# Mutations in a minibinder against a DUF2493 domain-containing protein

Target, a DUF2493 domain-containing protein: MAPFRVVIAGSRQFSDFGLLCERLDALLANKLAQGFEVVVLSGACRGADALGERYAQERGFAVERFPAEWAAFGRSAGPVRNRSMAQACDAAVVFWDGVSRGTANMVSEAQAAGKPVRVVRV

Starting binder: MDLFDIILKFLEEYSGLSKEKAKKYKEEYEKGGGKASVDELQDLLFQNSSHFSFSADEKAKKAYNKIFKELMEEQKKQ

A model of the two together, with the target as the first chain:
């Protein structure tokens, strides 16, 4: 069964699990119908990352975590982690408040890696 | 050519969307008045995108990025 590795990311203030579930169920429906095994890639932060991990748990999807390596990279730890996720993923779904620079960076890294990106404004 | 038509052509050319499926999407679009929200356009693009071999398919990457940029510009207007 082939994996479909999807980044679920977004703002640390994002708290609407119902909206997240509604959007991800619809966005992943075709891949699931095609027999892909969904794997959620998470930056392991609070907010959208945590809700994405909960979504995966409730749907029986695997989670791969990409925590920022603060000690190694300092202020670059988040962007370095986001690049790694973008390179590893097949697609990204991002819940963005229009302000978060870390979330904007995730979009930019996925775009630079040539991965489809769905931006849900929240 | 509007953004909906551009997305359908992209999906047919680079993501394997069949002409029959594209025709059905076009019929539903016209039945709805020839209008689609940015959310609907993003959903169409994302749900029907295949994996891209971006190291081997720079044309697909460039075409996708142009569509995505326009979608983000339209999203700002909301």
């Amino acid at each position: 069964m082939a994996p479909f590795r999807v980044v679920i990311a977004g703002s640390r203030q994002f708290s609407d699990f119902g909206l997240l579930c509604e959007r991800l169920d619809a966005l992943l429906a075709n891949k699931l119908a095609q027999g892909f095994e969904v794997v959620v890639l998470s930056g392991a932060c609070r907010g959208a990352d945590a809700l994405g991990e909960r979504y995966a748990q409730e749907r029986g999807f695997a989670v791969e975590r990409f925590p920022a390596e603060w000690a190694a990279f300092g202020r670059s730890a988040g962007p370095v982690r986001n690049r790694s996720m973008a390179q590893a993923c097949d697609a990204a779904v991002v819940f963005w408040d229009g302000v978060s620079r870390g979330t904007a960076n995730m979009v930019s890294e996925a775009q630079a890696a040539g991965k489809p990106v769905r931006v849900v404004r929240v | 050519m509007d953004l909906f038509d551009i997305i359908l052509k992209f999906l047919e050319e680079y993501s394997g969307l069949s002409k029959e499926k594209a025709k059905k999407y076009k019929e539903e679009y016209e039945k709805g008045g020839g209008k689609a929200s940015v959310d609907e356009l993003q959903d169409l693009l994302f749900q029907n995108s295949s994996h891209f071999s971006f190291s081997a398919d720079e044309k697909a990457k460039k075409a996708y990025n142009k569509i995505f940029k326009e979608l983000m510009e339209e999203q700002k207007k909301q």

All structures and binding outcomes here were predicted by computer, and none was measured.

## F46Y and K61N

Introducing F46Y and K61N into the starting binder severely impaired predicted binding. In helix 3, F46 had filled a largely nonpolar site formed by target L27, A91, V93, P116 and R118. In helix 5, K61 had hydrogen-bonded to the target's A112 backbone. The variant had no reliable pose, but burying a hydroxyl or shortening the lysine could each have been costly.

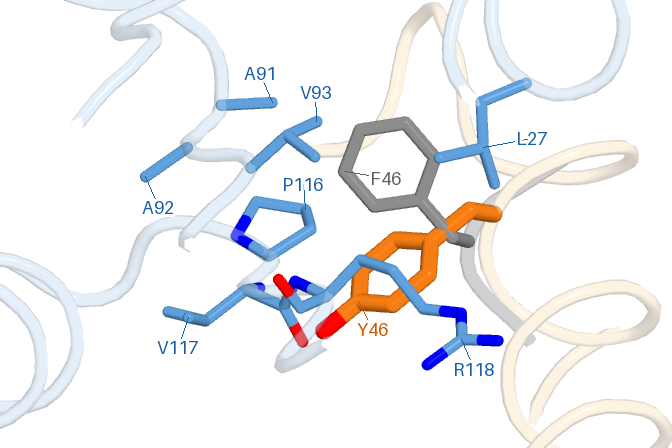
F46Y overlaid on the baseline pose near target L27, V93 and P116, with the old side chain gray, the new one orange and target residues blue. In every panel, a dashed line is a polar contact in that particular model; the description keeps to bonds found in a majority of the models.

## Q47I and H51A

Predicted affinity after Q47I and H51A stood above that of the baseline. I47 gave up a hydrogen bond to the target's A26 backbone but still lay against target L27, a natural partner for a hydrophobic side chain. In helix 4, A51 lost the histidine's contacts with target F36 and D90. These losses did not explain the gain. Both mutations were carried forward.

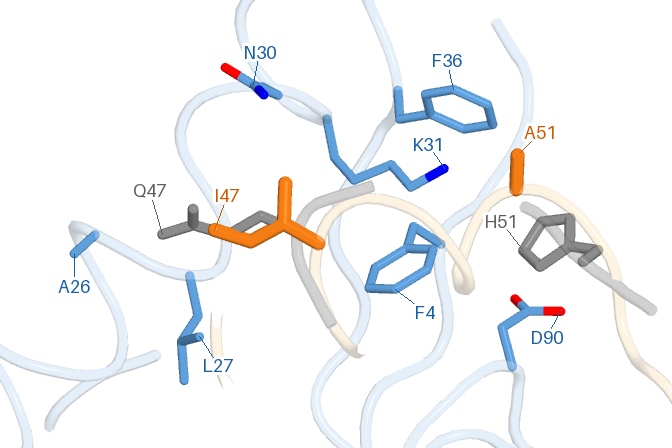
Q47I and H51A near target A26, L27, F36 and D90.

## D43E and N65T

The prediction for D43E with N65T was detrimental. E43 kept the salt bridge to target R118, and T65, like the asparagine, only grazed target Q111. However, the backbone of binder D39 lost its hydrogen bond to R118, so the longer acid may have disturbed the fit around this arginine. The baseline was kept.

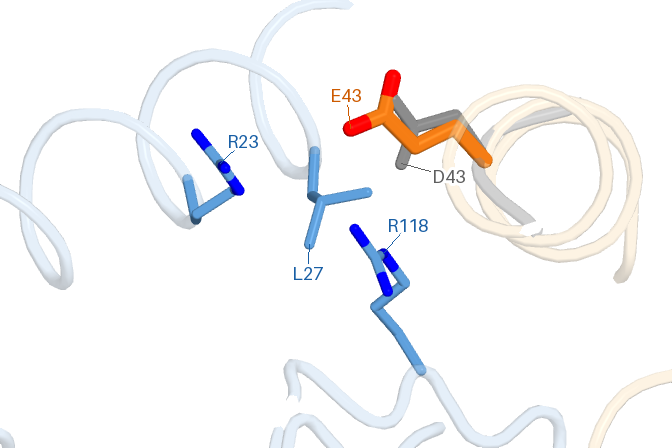
D43E near target R23, L27 and R118.

## F46W, I47E and E74K

The variant with F46W, I47E and E74K was expected to bind less tightly than the baseline. W46 reached target F4 and the L27 backbone but left P116 and V117. E47 exchanged packing against L27 for a hydrogen bond to target N30, while position 74 stayed off the interface. Binder Q75 also lost its bond to the target's V119 backbone. The new polar contacts apparently did not compensate, and the mutations were dropped.

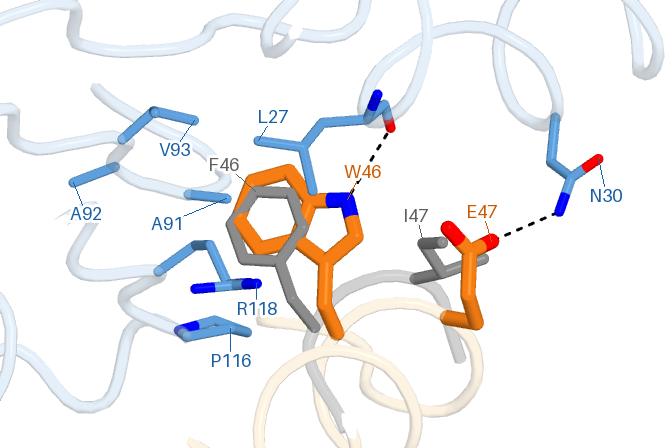
F46W and I47E near target L27, N30, V93 and P116.

## D39R, D43N and A51V

Judged against the baseline, D39R, D43N and A51V conferred greatly diminished predicted binding. D39 and D43 had both formed salt bridges with target R118, whereas A51 had no stable contact. No dependable pose emerged, plausibly because reversing one charge and removing the other left R118 facing repulsion. The baseline remained.

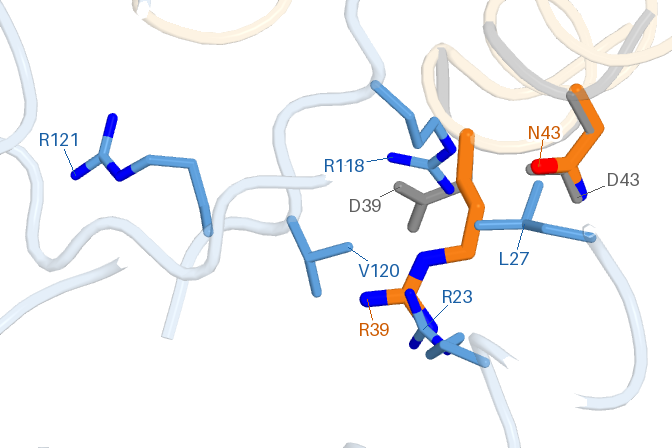
D39R and D43N overlaid on the baseline pose near target R23 and R118.

## Q42M, A51E and Y64F

Placed in the baseline, Q42M, A51E and Y64F sharply weakened modelled binding. M42 and F64 still touched target R118 and P116, respectively, but their nonpolar side chains could not keep the hydrogen bonds to the target backbone at V119 and V117. The D39 backbone bond to R118 also disappeared. E51 gained a bond to target Q34, but the combined losses may have outweighed it. The variant was discarded.

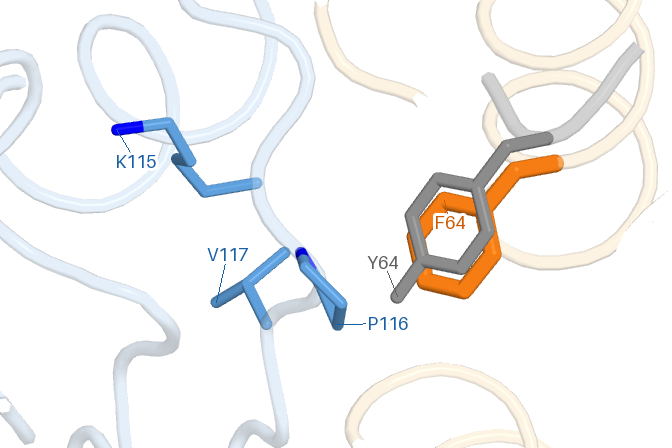
Y64F near target K115, P116 and V117.

## F54L, S55Q and Y64H

Computed affinity after F54L, S55Q and Y64H exceeded that of the baseline. In helix 4, L54 preserved packing against target G114 and P116. Where serine had only brushed this loop, the longer Q55 hydrogen-bonded to the target's A113 backbone and rested on G114 and K115, a plausible source of the gain.

H64 lost the bond to target V117, and binder Q42 switched its hydrogen bond from the V119 backbone to R118, so neither original bond was indispensable. This variant became the baseline.

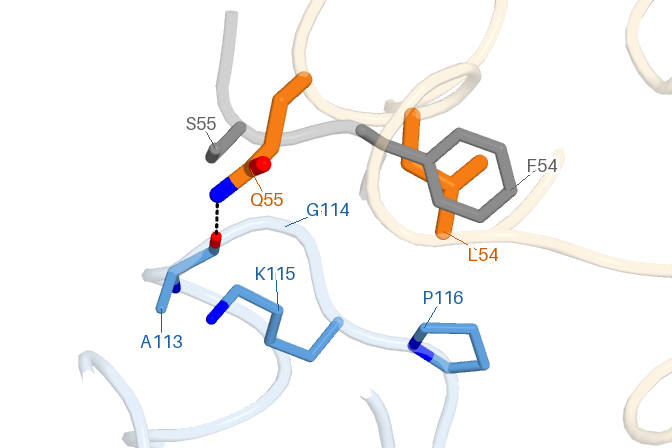
F54L and S55Q near target A113, G114, K115 and P116.

## Q55L and Q75R

Q55L with Q75R proved unfavorable in the prediction. Lacking an amide, L55 lost the bond to the target's A113 backbone and most contact with that loop. R75 stayed against target R121 but no longer bonded to the V119 backbone. Either loss could have contributed, and neither mutation was retained.

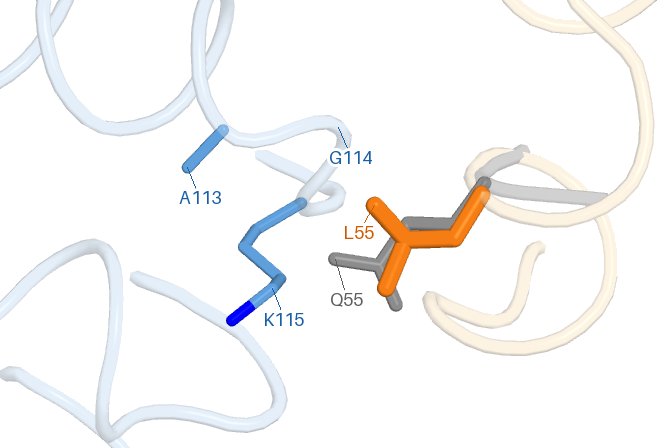
Q55L near target A113, G114 and K115.

## D43E and L54D

The variant with D43E and L54D was predicted to bind far less tightly than the baseline. E43 touched target R118 without a salt bridge, and the D39 backbone bond was lost again. D54 made no lasting contact with target G114 or P116, and neighboring Q55 lost its bond to A113. A short, charged side chain probably suited the proline surface poorly, although both sites suffered. The baseline was unchanged.

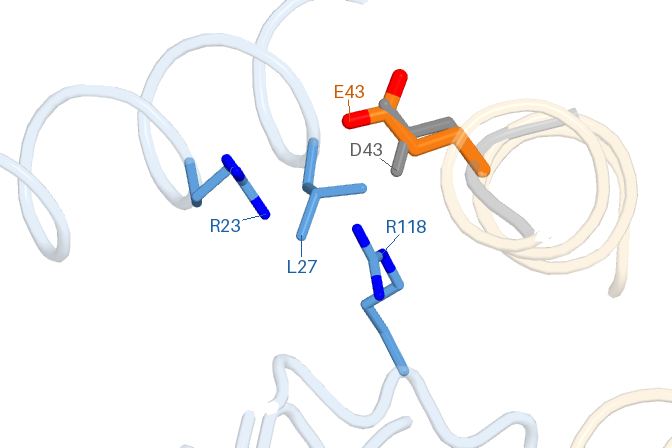
D43E near target R23, L27 and R118.

## F46W and I47Q

Relative to the baseline, F46W and I47Q conferred essentially no change in predicted binding. W46 kept the phenylalanine's contacts, reached target F4 and hydrogen-bonded to the A92 backbone. Q47 traded packing on target L27 for its original bond to the A26 backbone. Tryptophan could therefore be accommodated in this context, but the pair was not adopted.

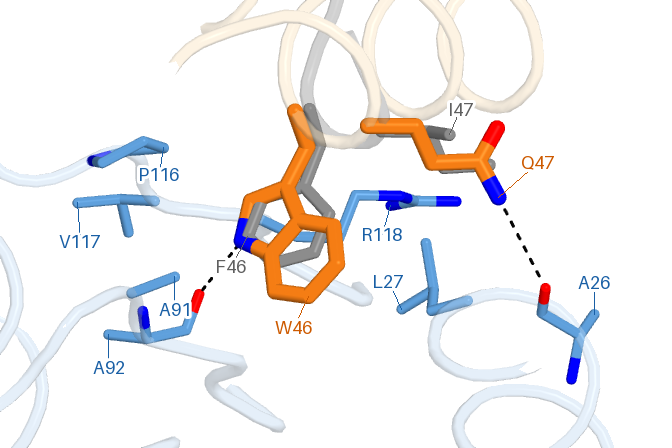
F46W and I47Q near target A26, L27, A92 and P116.

## Q42D, S50I and F68I

Substituting Q42D, S50I and F68I greatly reduced predicted binding. Q42 had hydrogen-bonded to target R118, the loop residue S50 had skimmed target P116, and F68 in helix 5 had covered target V107, Q111, V117 and V119. Without a credible pose, the effects of a shorter side chain at 42 and of branched ones at 50 and 68 could not be separated. All were dropped.

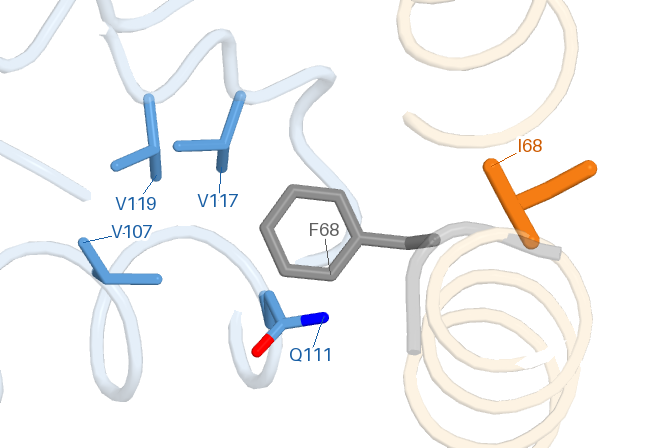
F68I overlaid on the baseline pose near target V107, Q111, V117 and V119.

## F46Y, K61R and Q75E

Modelled affinity after F46Y, K61R and Q75E fell far below that of the baseline. K61 and Q75 had bonded to the target backbone at A112 and V119, and the variant's pose was too uncertain to interpret. Both F46Y variants thus fared badly, consistent with a poorly tolerated hydroxyl, though both also altered K61. The baseline stood.

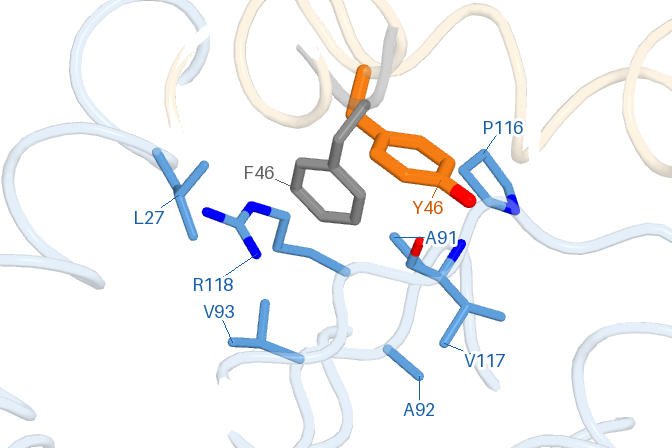
F46Y overlaid on the baseline pose near target L27, V93 and P116.

## D2S, F68L and K69N

The computed verdict on D2S, F68L and K69N was beneficial. Position 2 made no target contact. The smaller L68 kept target Q111 and V117 but released V107 and V119. N69, unlike the lysine, hydrogen-bonded to Q111. Binder N65 also bonded to the Q111 backbone, and Q42 regained its bond to the V119 backbone. These polar contacts may have outweighed the lost packing. The mutations entered the baseline together.

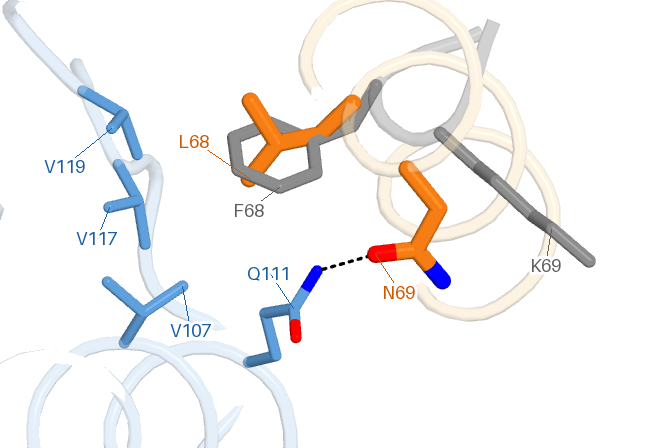
F68L and K69N near target V107, Q111, V117 and V119.

## K9E and S50T

The variant with K9E and S50T was expected to bind about as tightly as the baseline. Position 9, in helix 1, remained off the interface, and T50 touched target P116 as lightly as serine had. Neither mutation was kept.

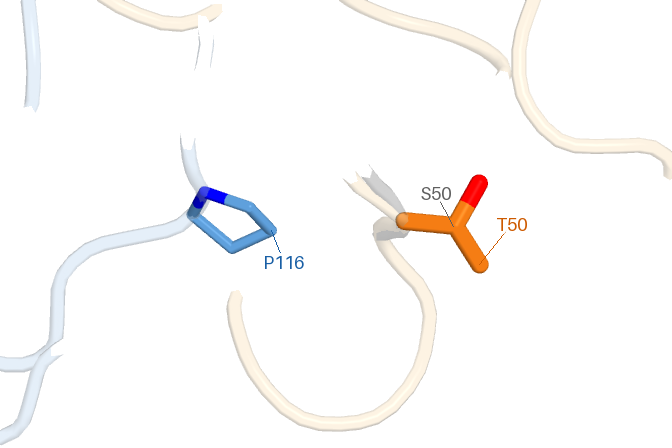
S50T beside target P116.

## E13K and Q78E

Compared with the baseline, E13K and Q78E made no appreciable difference to predicted binding. Neither the helix 1 position nor the C-terminal residue engaged the target before or after, which probably explained why the charge changes were tolerated. The baseline was retained.

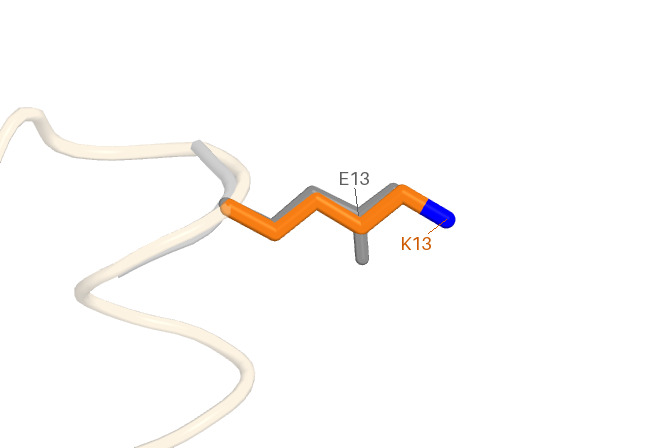
E13K, with no target residue close enough to draw.

## K31A, D57N and Q75R

Introducing K31A, D57N and Q75R left modelled binding about the same. Positions 31 and 57 had no stable target contacts. R75 lost the bond to the target's V119 backbone and lay against R121. This tolerance suggested that Q55L had been the costlier partner in the earlier Q75R variant. The mutations were not carried forward.

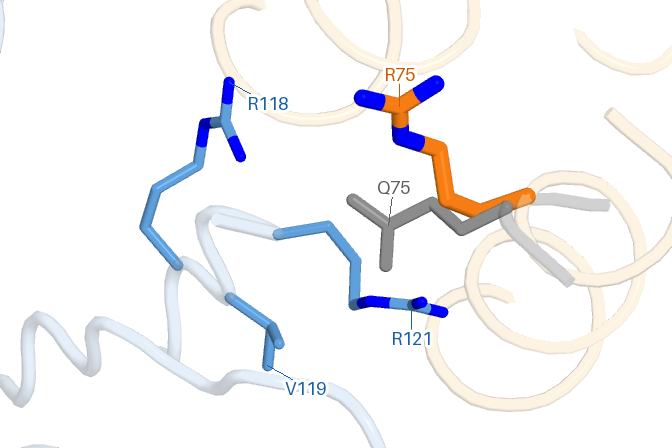
Q75R near target R118, V119 and R121.

## Q42E and F46D

Predicted affinity after Q42E and F46D lay far below that of the baseline, and no trustworthy pose was found. Unlike Q42, glutamate could not donate a hydrogen bond to the target's V119 backbone. D46 put a small, charged group where an aromatic ring had filled the nonpolar site, probably a severe penalty. The variant was rejected.

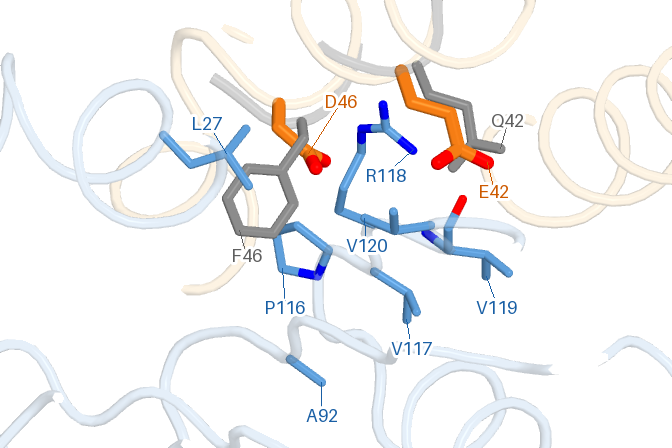
Q42E and F46D overlaid on the baseline pose near target L27, P116, R118 and V119.

## Final design and target preferences

The best design combined D2S, Q47I, H51A, F54L, S55Q, Y64H, F68L and K69N. It had a confidently modelled interface and was predicted to bind far better than the starting binder.

Final binder: MSLFDIILKFLEEYSGLSKEKAKKYKEEYEKGGGKASVDELQDLLFINSSAFSLQADEKAKKAHNKILNELMEEQKKQ

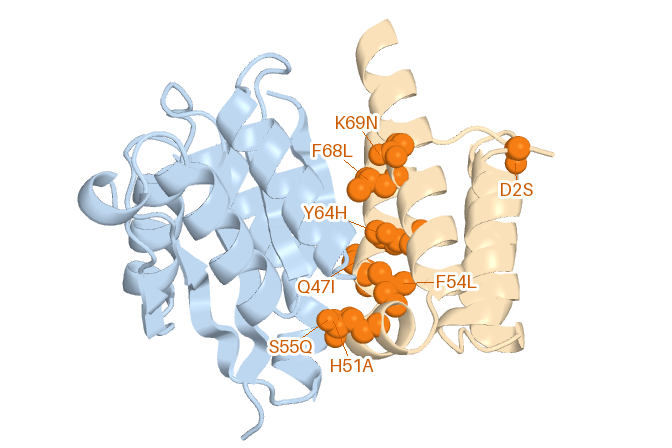
The final complex, with the target pale blue, the binder pale orange and side chains that differ from the start as orange spheres.

Because mutations came in groups, preferences at single positions remained inferences. In helix 3, the predictions favored F46 in the nonpolar site around target L27, V93 and P116, with tryptophan tolerated in one context and I47 alongside. Target R118 was best served by the aspartates D39 and D43, together with the amide of Q42, which also reached the V119 backbone.

Along the target's Q111–P116 stretch, the predictions favored hydrophobic L54 and the hydrogen-bonding side chains Q55, K61, N65 and N69. L68 and M72 supplied nonpolar cover for target V117, V107 and V119. Q75 appeared replaceable, and charge changes away from the interface offered little.

The predictions argued against tyrosine or aspartate at binder position 46, aspartate at 54, leucine at 55, glutamate at 43, replacing Q42, and removing the negative charges facing target R118.